Recognition of a DUF5655 domain by a helical minibinder

The surface covered by the binder was a largely helical face of a DUF5655 domain-containing protein from Tetragenococcus halophilus. One target helix displayed phenylalanines, valines and an isoleucine among basic residues, and a neighboring region mixed nonpolar side chains with polar and charged ones. All structures and effects on binding were computed, and none was tested experimentally.

Target sequence: YKTKRVLFVSFVKKVKKAIEFNAGPDLAMDYPIFLCAKLELISKGNEESQALYHSIKQAILDWDPNIQVTANKHYVSFKRKTNFCDIAIQKKQVKIWLNAKMGDLDDSQNIFRDVTNIGHYGNGDYEVSIQYDTNVEYILSVIKQAWMRGK

Starting binder, 91 residues: SIEEAEKELKEVRKEVDEAIMKFIKIFVDDDDDDEEVEEEKEKLGERAKSLGEKLIYILIYLKKNGADPALINRAVNVLKELLPVLEKLKQ

The predicted pose of the binder on its target:
């Protein structure tokens, strides 16, 4: 027990070394800033909004190991070369923008709004706000179209 | 196998997300310092350490077996997501 903190500190150093050894220069340089920004973005949501965000993230990342997740001041971006989906975690909802021109995606349920001429965060013409009880599978099907079209 | 390691990485990724949610609840919700909060911090620290150990093992295994660099980078990114939790609990 008296060495428990020393072992924990040593373990944190081991984690940092594993990241540095296996990460490129960009990851090492911006690591503290982007990780704090991502946590700050997630913390803006209540527990339900955070869980919803995480479930969407997990599903998207399962499509392709090459999908990258980044954070800026206002939202989290999912991208290949350019972003295809931007997500803001809000207190009681998750807001999603898809980087596509209105009409390019098949949104048969008309759940996404056209925000072409409205000031908004996120890139593209498609916007939706979703809550814990939303049909996430349908939302993911439309996000997947944005991912596939950007190739 | 690389497939088994990838499945384990997906499970660990979910557990890291849960740890992040607990971290935010403990450290952002501004609860008073009491014995219950200190016990939850210790439990989170033990869980975060266990997750970090699994991730390092997965990372080493993937590298030794020639896994796709994208999958290796995925494991590194999960470690990076976990690190702020570890750093705060180190204090």
């Amino acid at each position: 027990y008296k060495t428990k903190r020393v072992l924990f500190v040593s373990f944190v150093k081991k984690v940092k070394k594993a990241i540095e050894f296996n990460a490129g220069p960009d990851l090492a340089m911006d690591y503290p800033i982007f990780l704090c920004a991502k946590l700050e973005l997630i913390s803006k949501g209540n527990e339900e909004s955070q869980a919803l965000y995480h479930s969407i993230k997990q599903a998207i990342l399962d499509w392709d190991p090459n999908i990258q997740v980044t954070a800026n001041k206002h939202y989290v971006s999912f991208k290949r070369k350019t972003n295809f989906c931007d997500i803001a975690i809000q207190k009681k909802q998750v807001k999603i923008w898809l980087n596509a021109k209105m009409g390019d995606l098949d949104d048969s349920q008309n759940i996404f709004r056209d925000v072409t001429n409205i000031g908004h965060y996120g890139n593209g013409d498609y916007e939706v706000s979703i809550q814990y009880d939303t049909n996430v599978e349908y939302i993911l099907s439309v996000i997947k179209q944005a991912w596939m079209r950007g190739k | 196998s690389i497939e088994e390691a990838e499945k384990e990485l997906k499970e660990v990724r979910k557990e890291v997300d849960e740890a992040i949610m607990k971290f935010i609840k403990i450290f952002v919700d501004d609860d008073d310092d009491d014995e219950e909060v200190e016990e939850e911090k210790e439990k989170l620290g033990e869980r975060a350490k266990s997750l970090g150990e699994k991730l390092i093992y997965i990372l080493i295994y993937l590298k030794k077996n020639g896994a796709d660099p994208a999958l290796i980078n995925r494991a590194v990114n999960v470690l990076k997501e976990l690190l702020p939790v570890l750093e705060k609990l180190k204090q």

The binder met this face with three helices. Each candidate carried two swaps in the binder and was compared with the baseline, the best design up to that point.

Candidate 1. Lysine 49 to histidine with glutamine 91 to alanine conferred diminished predicted binding. His49 still lay against target Phe8 and Phe11, and the terminal Ala91 kept a backbone hydrogen bond to target Arg5. These contacts did not explain the loss, and the starting design remained the baseline.

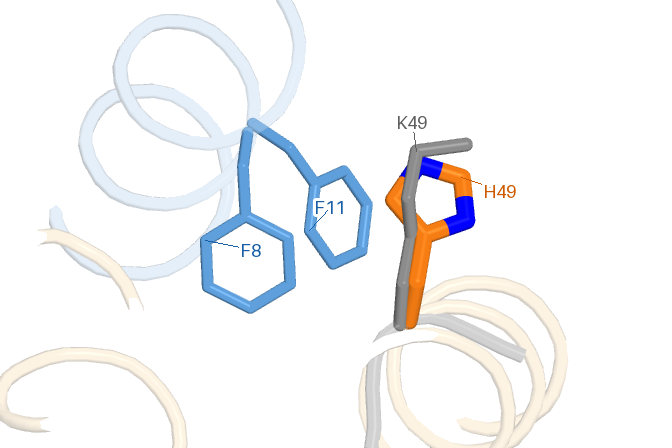
Lysine 49 to histidine beside target Phe8 and Phe11, with the old side chain gray, the new one orange and target residues blue. Dashes in these pictures mark polar contacts in a single prediction; the description keeps to bonds found in a majority of the models.

Candidate 2. Arginine 13 to lysine with glutamate 53 to phenylalanine was likely very detrimental to binding. No reliable complex emerged. In the first helix, Arg13 had hydrogen-bonded to target Gln58 and formed a salt bridge with Asp62, while Glu53 had touched target Phe11. Lysine preserved the charge but perhaps not arginine's branched hydrogen bonding, although either swap could have been responsible.

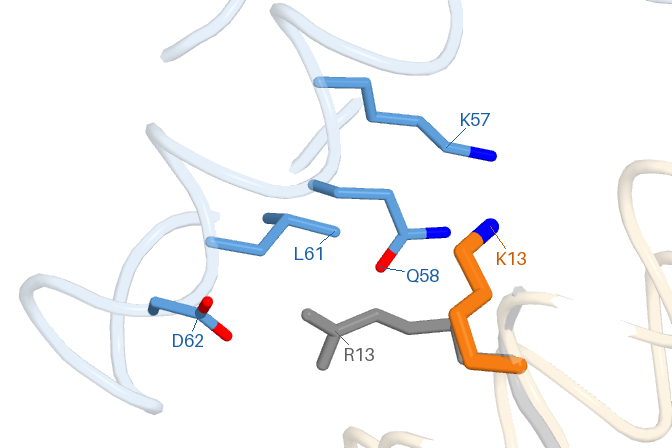
Arginine 13 to lysine, overlaid on the baseline pose near target Gln58, Leu61 and Asp62.

Candidate 3. With arginine 13 to tyrosine and lysine 80 to proline, the modeled interaction was severely undermined. The binder could not be placed with confidence. Tyrosine lacked the charge to pair with target Asp62, and proline may have distorted the third helix where Lys80 had met target Ile19, Leu27 and Leu35.

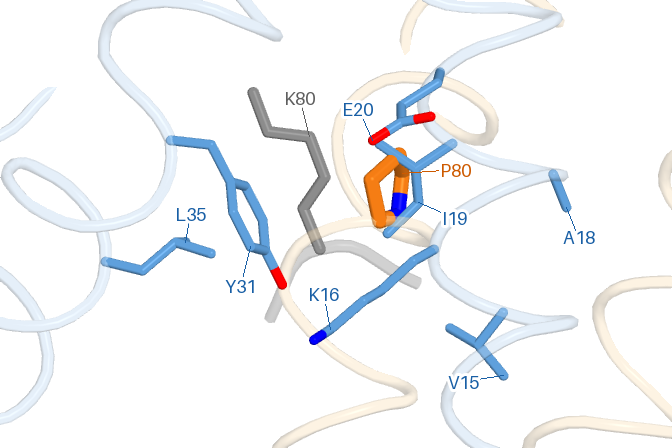
Lysine 80 to proline, overlaid on the baseline pose near target Ile19, Tyr31 and Leu35.

Candidate 4. The swaps were lysine 14 to histidine and methionine 21 to glutamine. Predicted affinity worsened greatly, and the binding mode became uncertain. Lys14 had rested on target Gln58, while Met21 had spread across target Glu47, Gln50, Ala51 and His54. A polar amide may have filled that patch less well than methionine's flexible, nonpolar chain.

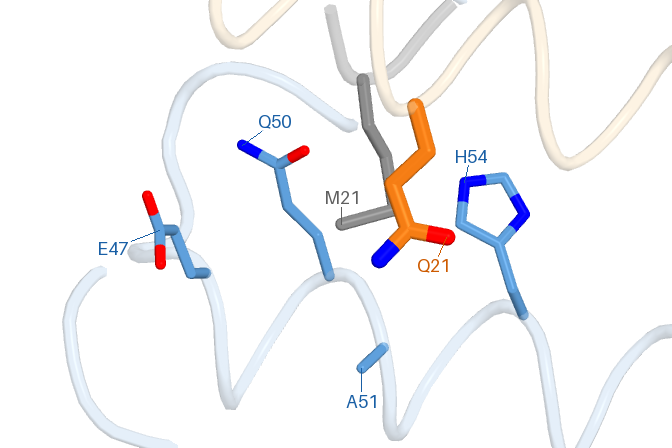
Methionine 21 to glutamine beside target Glu47, Gln50, Ala51 and His54.

Candidate 5. Aspartate 17 to serine with lysine 90 to alanine weakened binding in the model. Ser17 gained a hydrogen bond to target His54 but gave up the salt bridge to Lys57 and the hydrogen bond to Gln58. Ala90 escaped the like charge of target Lys16 but lost touch with Val12 and Arg5. The broken salt bridge was a plausible cost, and neither swap was kept.

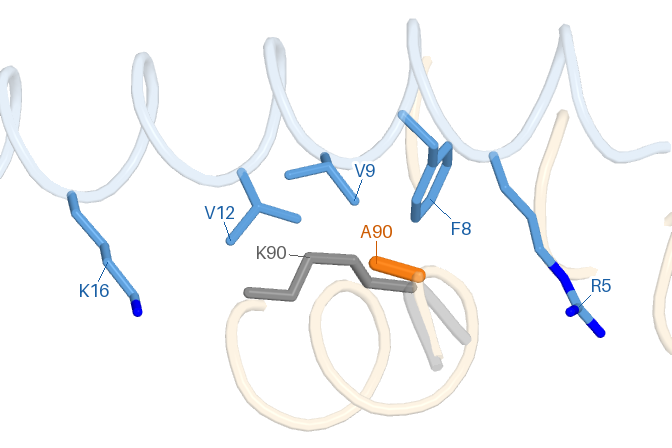
Lysine 90 to alanine among target Arg5, Phe8, Val9, Val12 and Lys16.

Candidate 6. Glycine 52 to valine with leucine 86 to tyrosine was expected to be highly unfavorable for binding. The model offered no dependable arrangement. Gly52, in the second helix, had only grazed target Phe11, whereas Leu86 had nestled against Phe8, Phe11 and Val15. Added bulk at either position could have crowded this hydrophobic patch.

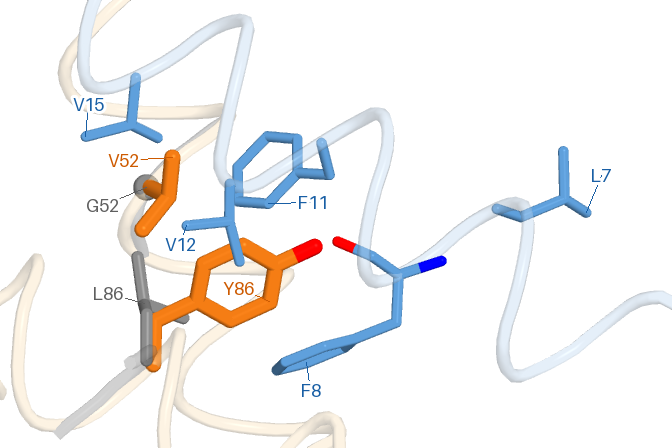
Leucine 86 to tyrosine and glycine 52 to valine, overlaid on the baseline pose near target Phe8, Phe11 and Val15.

Candidate 7. After glycine 52 to isoleucine and valine 76 to methionine, the computed interaction deteriorated sharply. Docking was again unresolved. Val76 had fitted against target Ile19 and Asn22, and both swaps put larger side chains where there may have been little room.

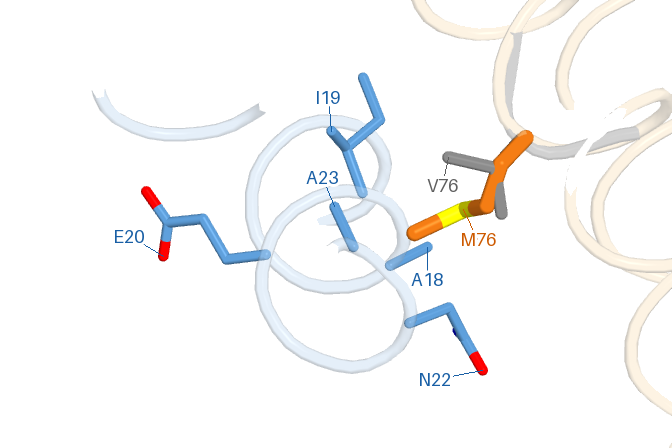
Valine 76 to methionine, overlaid on the baseline pose near target Ile19, Asn22 and Ala23.

Candidate 8. This design carried isoleucine 20 to threonine and valine 28 to tyrosine. Predicted affinity improved. Thr20 stayed at the fringe of target Leu39, and Tyr28 rested on target Ser43 as valine had, while binder Lys80 lost contact with target Leu35. The ring may have offered a broader surface, but the contacts gave no clear explanation. Both swaps entered the baseline.

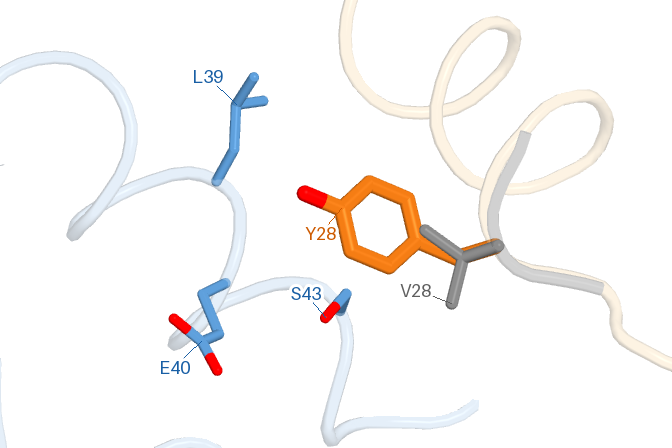
Valine 28 to tyrosine near target Leu39, Glu40 and Ser43.

Candidate 9. Judged against the new baseline, valine 76 to threonine with lysine 90 to alanine reduced predicted binding. Thr76 retained target Ile19 and Asn22 and added Leu27. Ala90 kept Phe8 and the backbone bond to Arg5 but no longer reached Val9 or Val12. A hydroxyl beside nonpolar Ile19 may have been costly to bury, and the pair was discarded.

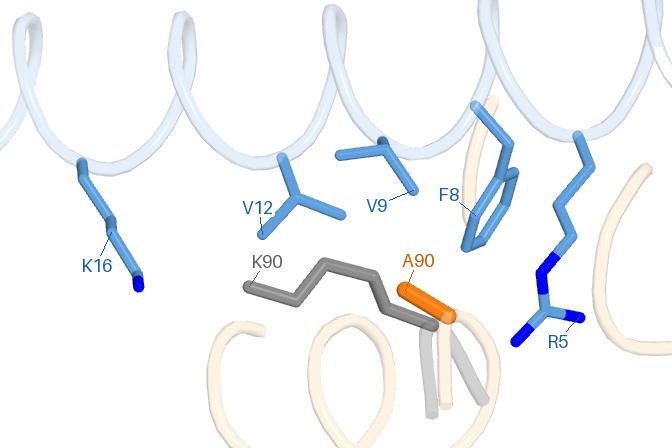
Lysine 90 to alanine, shown with target Arg5, Phe8, Val9, Val12 and Lys16.

Candidate 10. Valine 76 to alanine with leucine 86 to glutamine was likely very damaging to binding. No trustworthy complex was obtained. Alanine offered less surface to target Ile19, and glutamine brought polarity to the patch of Phe8, Phe11 and Val15. Together with the earlier variants, this suggested that both size and nonpolar character mattered at these binder positions.

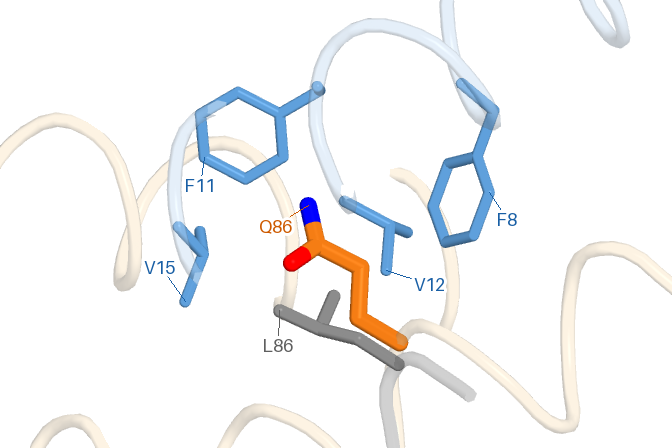
Leucine 86 to glutamine, overlaid on the baseline pose near target Phe8, Phe11 and Val15.

Candidate 11. Through aspartate 17 to glutamate and tyrosine 28 to leucine, the modeled interaction was badly compromised. The binder's position was left in doubt. Glutamate kept the charge, but its extra methylene may have misaligned it with target Lys57 and Gln58. The ring beside target Ser43 was also removed, although valine had served there in the starting design.

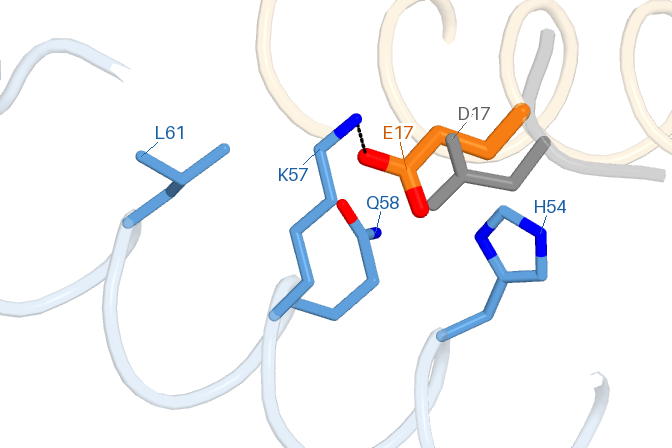
Aspartate 17 to glutamate near target His54, Lys57 and Gln58.

Candidate 12. Next came tyrosine 28 to serine and isoleucine 56 to phenylalanine. Expected affinity fell steeply, with no convincing bound geometry. Ile56 had fitted against target Lys14, Val15 and Ala18, where a rigid ring may have been too large. Serine, meanwhile, offered little surface to target Ser43.

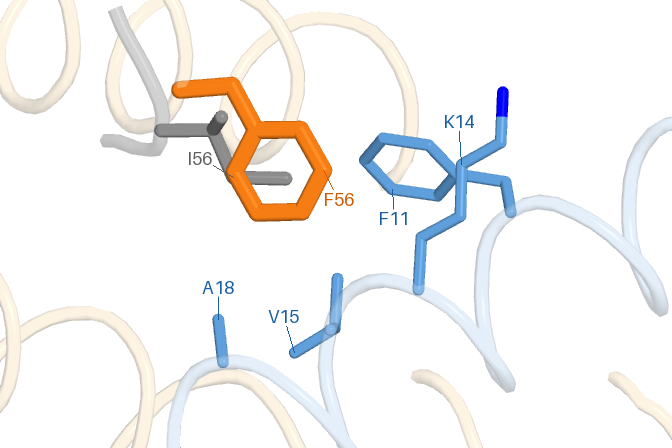
Isoleucine 56 to phenylalanine beside target Phe11, Lys14, Val15 and Ala18.

Candidate 13. Glycine 52 to tyrosine with lysine 63 to histidine conferred much poorer predicted binding. The complex could not be modeled reliably. Lys63 had hydrogen-bonded to target Asn22, which the shorter histidine might not have reached. Valine, isoleucine and tyrosine at binder position 52 had now all accompanied large losses, hinting at a tight space, though none was tested alone.

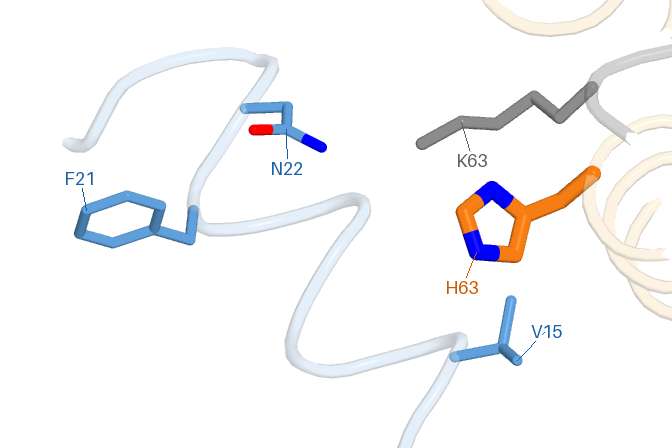
Lysine 63 to histidine near target Val15, Phe21 and Asn22.

Candidate 14. Leucine 59 to isoleucine with lysine 90 to alanine was likely beneficial for binding. Ile59 kept the contact with target Asn22, and Ala90 held Phe8 and Arg5 without placing a positive charge near Lys16. Binder Asn73 gained a hydrogen bond to the backbone of target Gly24, and binder Leu79 reached Val15. Since Ala90 had also appeared in two poorer candidates, charge relief alone could not be credited. Both swaps were carried forward.

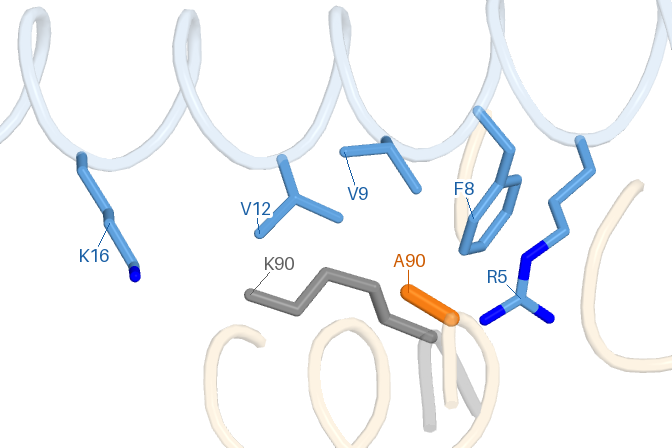
Lysine 90 to alanine in the vicinity of target Arg5, Phe8, Val9, Val12 and Lys16.

Candidate 15. Owing to isoleucine 24 to valine and lysine 80 to isoleucine, the predicted interaction was undermined. Ile24 had spanned target Leu39, Ile42, Ser43 and Gln50, but the shorter valine reached only Ser43. Ile80 added target Tyr31 and Leu35, apparently without compensating, and the new bond from binder Asn73 disappeared. The baseline stood.

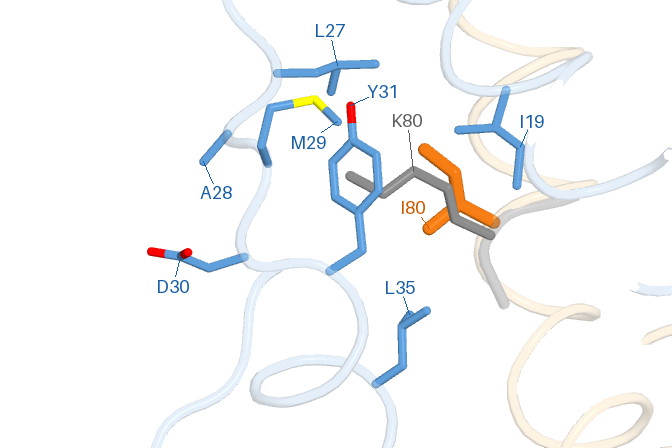
Lysine 80 to isoleucine near target Ile19, Tyr31 and Leu35.

Candidate 16. The swaps were glycine 45 to arginine and asparagine 77 to alanine. Computed affinity improved. Gly45 had scarcely met target Phe8, whereas Arg45 lay against both Phe8 and Arg5, despite the latter's like charge. Ala77 gave up a hydrogen bond to target Gln68, and binder Glu42 lost its salt bridge to target Lys4. Added packing, or the greater helix propensity of both new residues, may have outweighed these costs. Both joined the baseline.

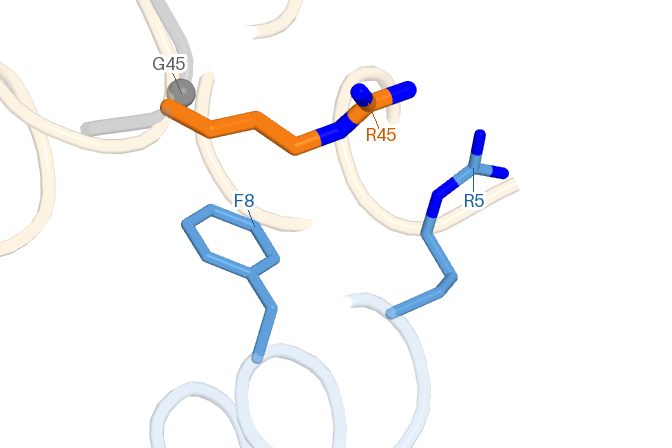
Glycine 45 to arginine beside target Arg5 and Phe8.

Candidate 17. Isoleucine 59 to arginine with glutamate 81 to alanine led to far weaker predicted binding. No well-defined complex remained. Alanine could not replace the salt bridges from Glu81 to target Lys38 and Lys57, and arginine put a long, charged chain where isoleucine had met target Asn22. Either could have caused the loss.

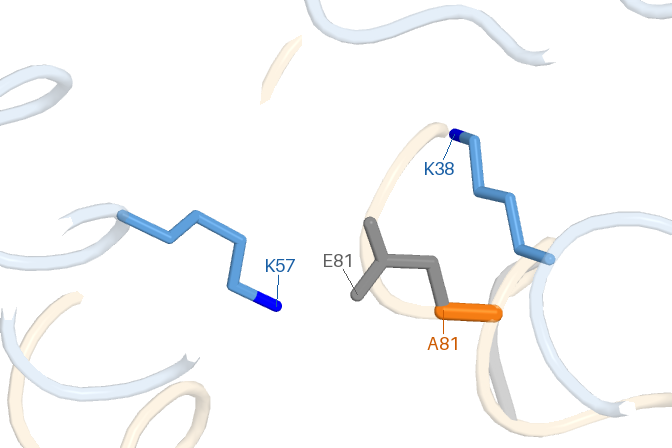
Glutamate 81 to alanine, overlaid on the baseline pose near target Lys38 and Lys57.

Candidate 16 was the best design overall, with a confidently modeled interface and far better predicted binding than the start. It had acquired Thr20, Tyr28, Arg45, Ile59, Ala77 and Ala90.

Final sequence: SIEEAEKELKEVRKEVDEATMKFIKIFYDDDDDDEEVEEEKEKLRERAKSLGEKLIYIIIYLKKNGADPALINRAVAVLKELLPVLEKLAQ

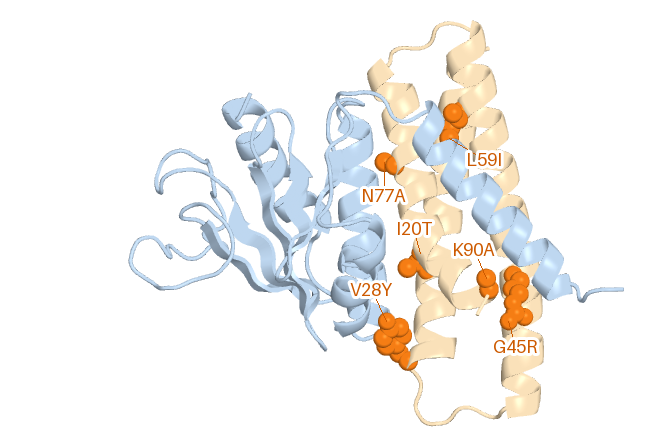
The final complex, with the target pale blue, the binder pale orange and side chains that differ from the start as orange spheres.

Because swaps came in pairs, the preferences of individual positions remained inferences. The predictions favored closely fitted aliphatic side chains along the target's hydrophobic helix: binder Leu86 on Phe8, Phe11 and Val15, Ile56 on Val15 and Ala18, Val76 on Ile19, and Ile59 on Asn22. On the neighboring region, they favored the full reach of binder Met21 and Ile24, with Tyr28 at the edge.

The favored polar contacts joined binder Arg13 to target Gln58 and Asp62, binder Asp17 to target Lys57 and Gln58, and binder Glu81 to target Lys38 and Lys57. Binder Arg74, never varied, bonded to the target backbone around Pro65. The predictions argued against bulk at binder position 52, polar or resized side chains at 76 and 86, proline in the third helix, and the assumption that preserving a charge would preserve its interactions.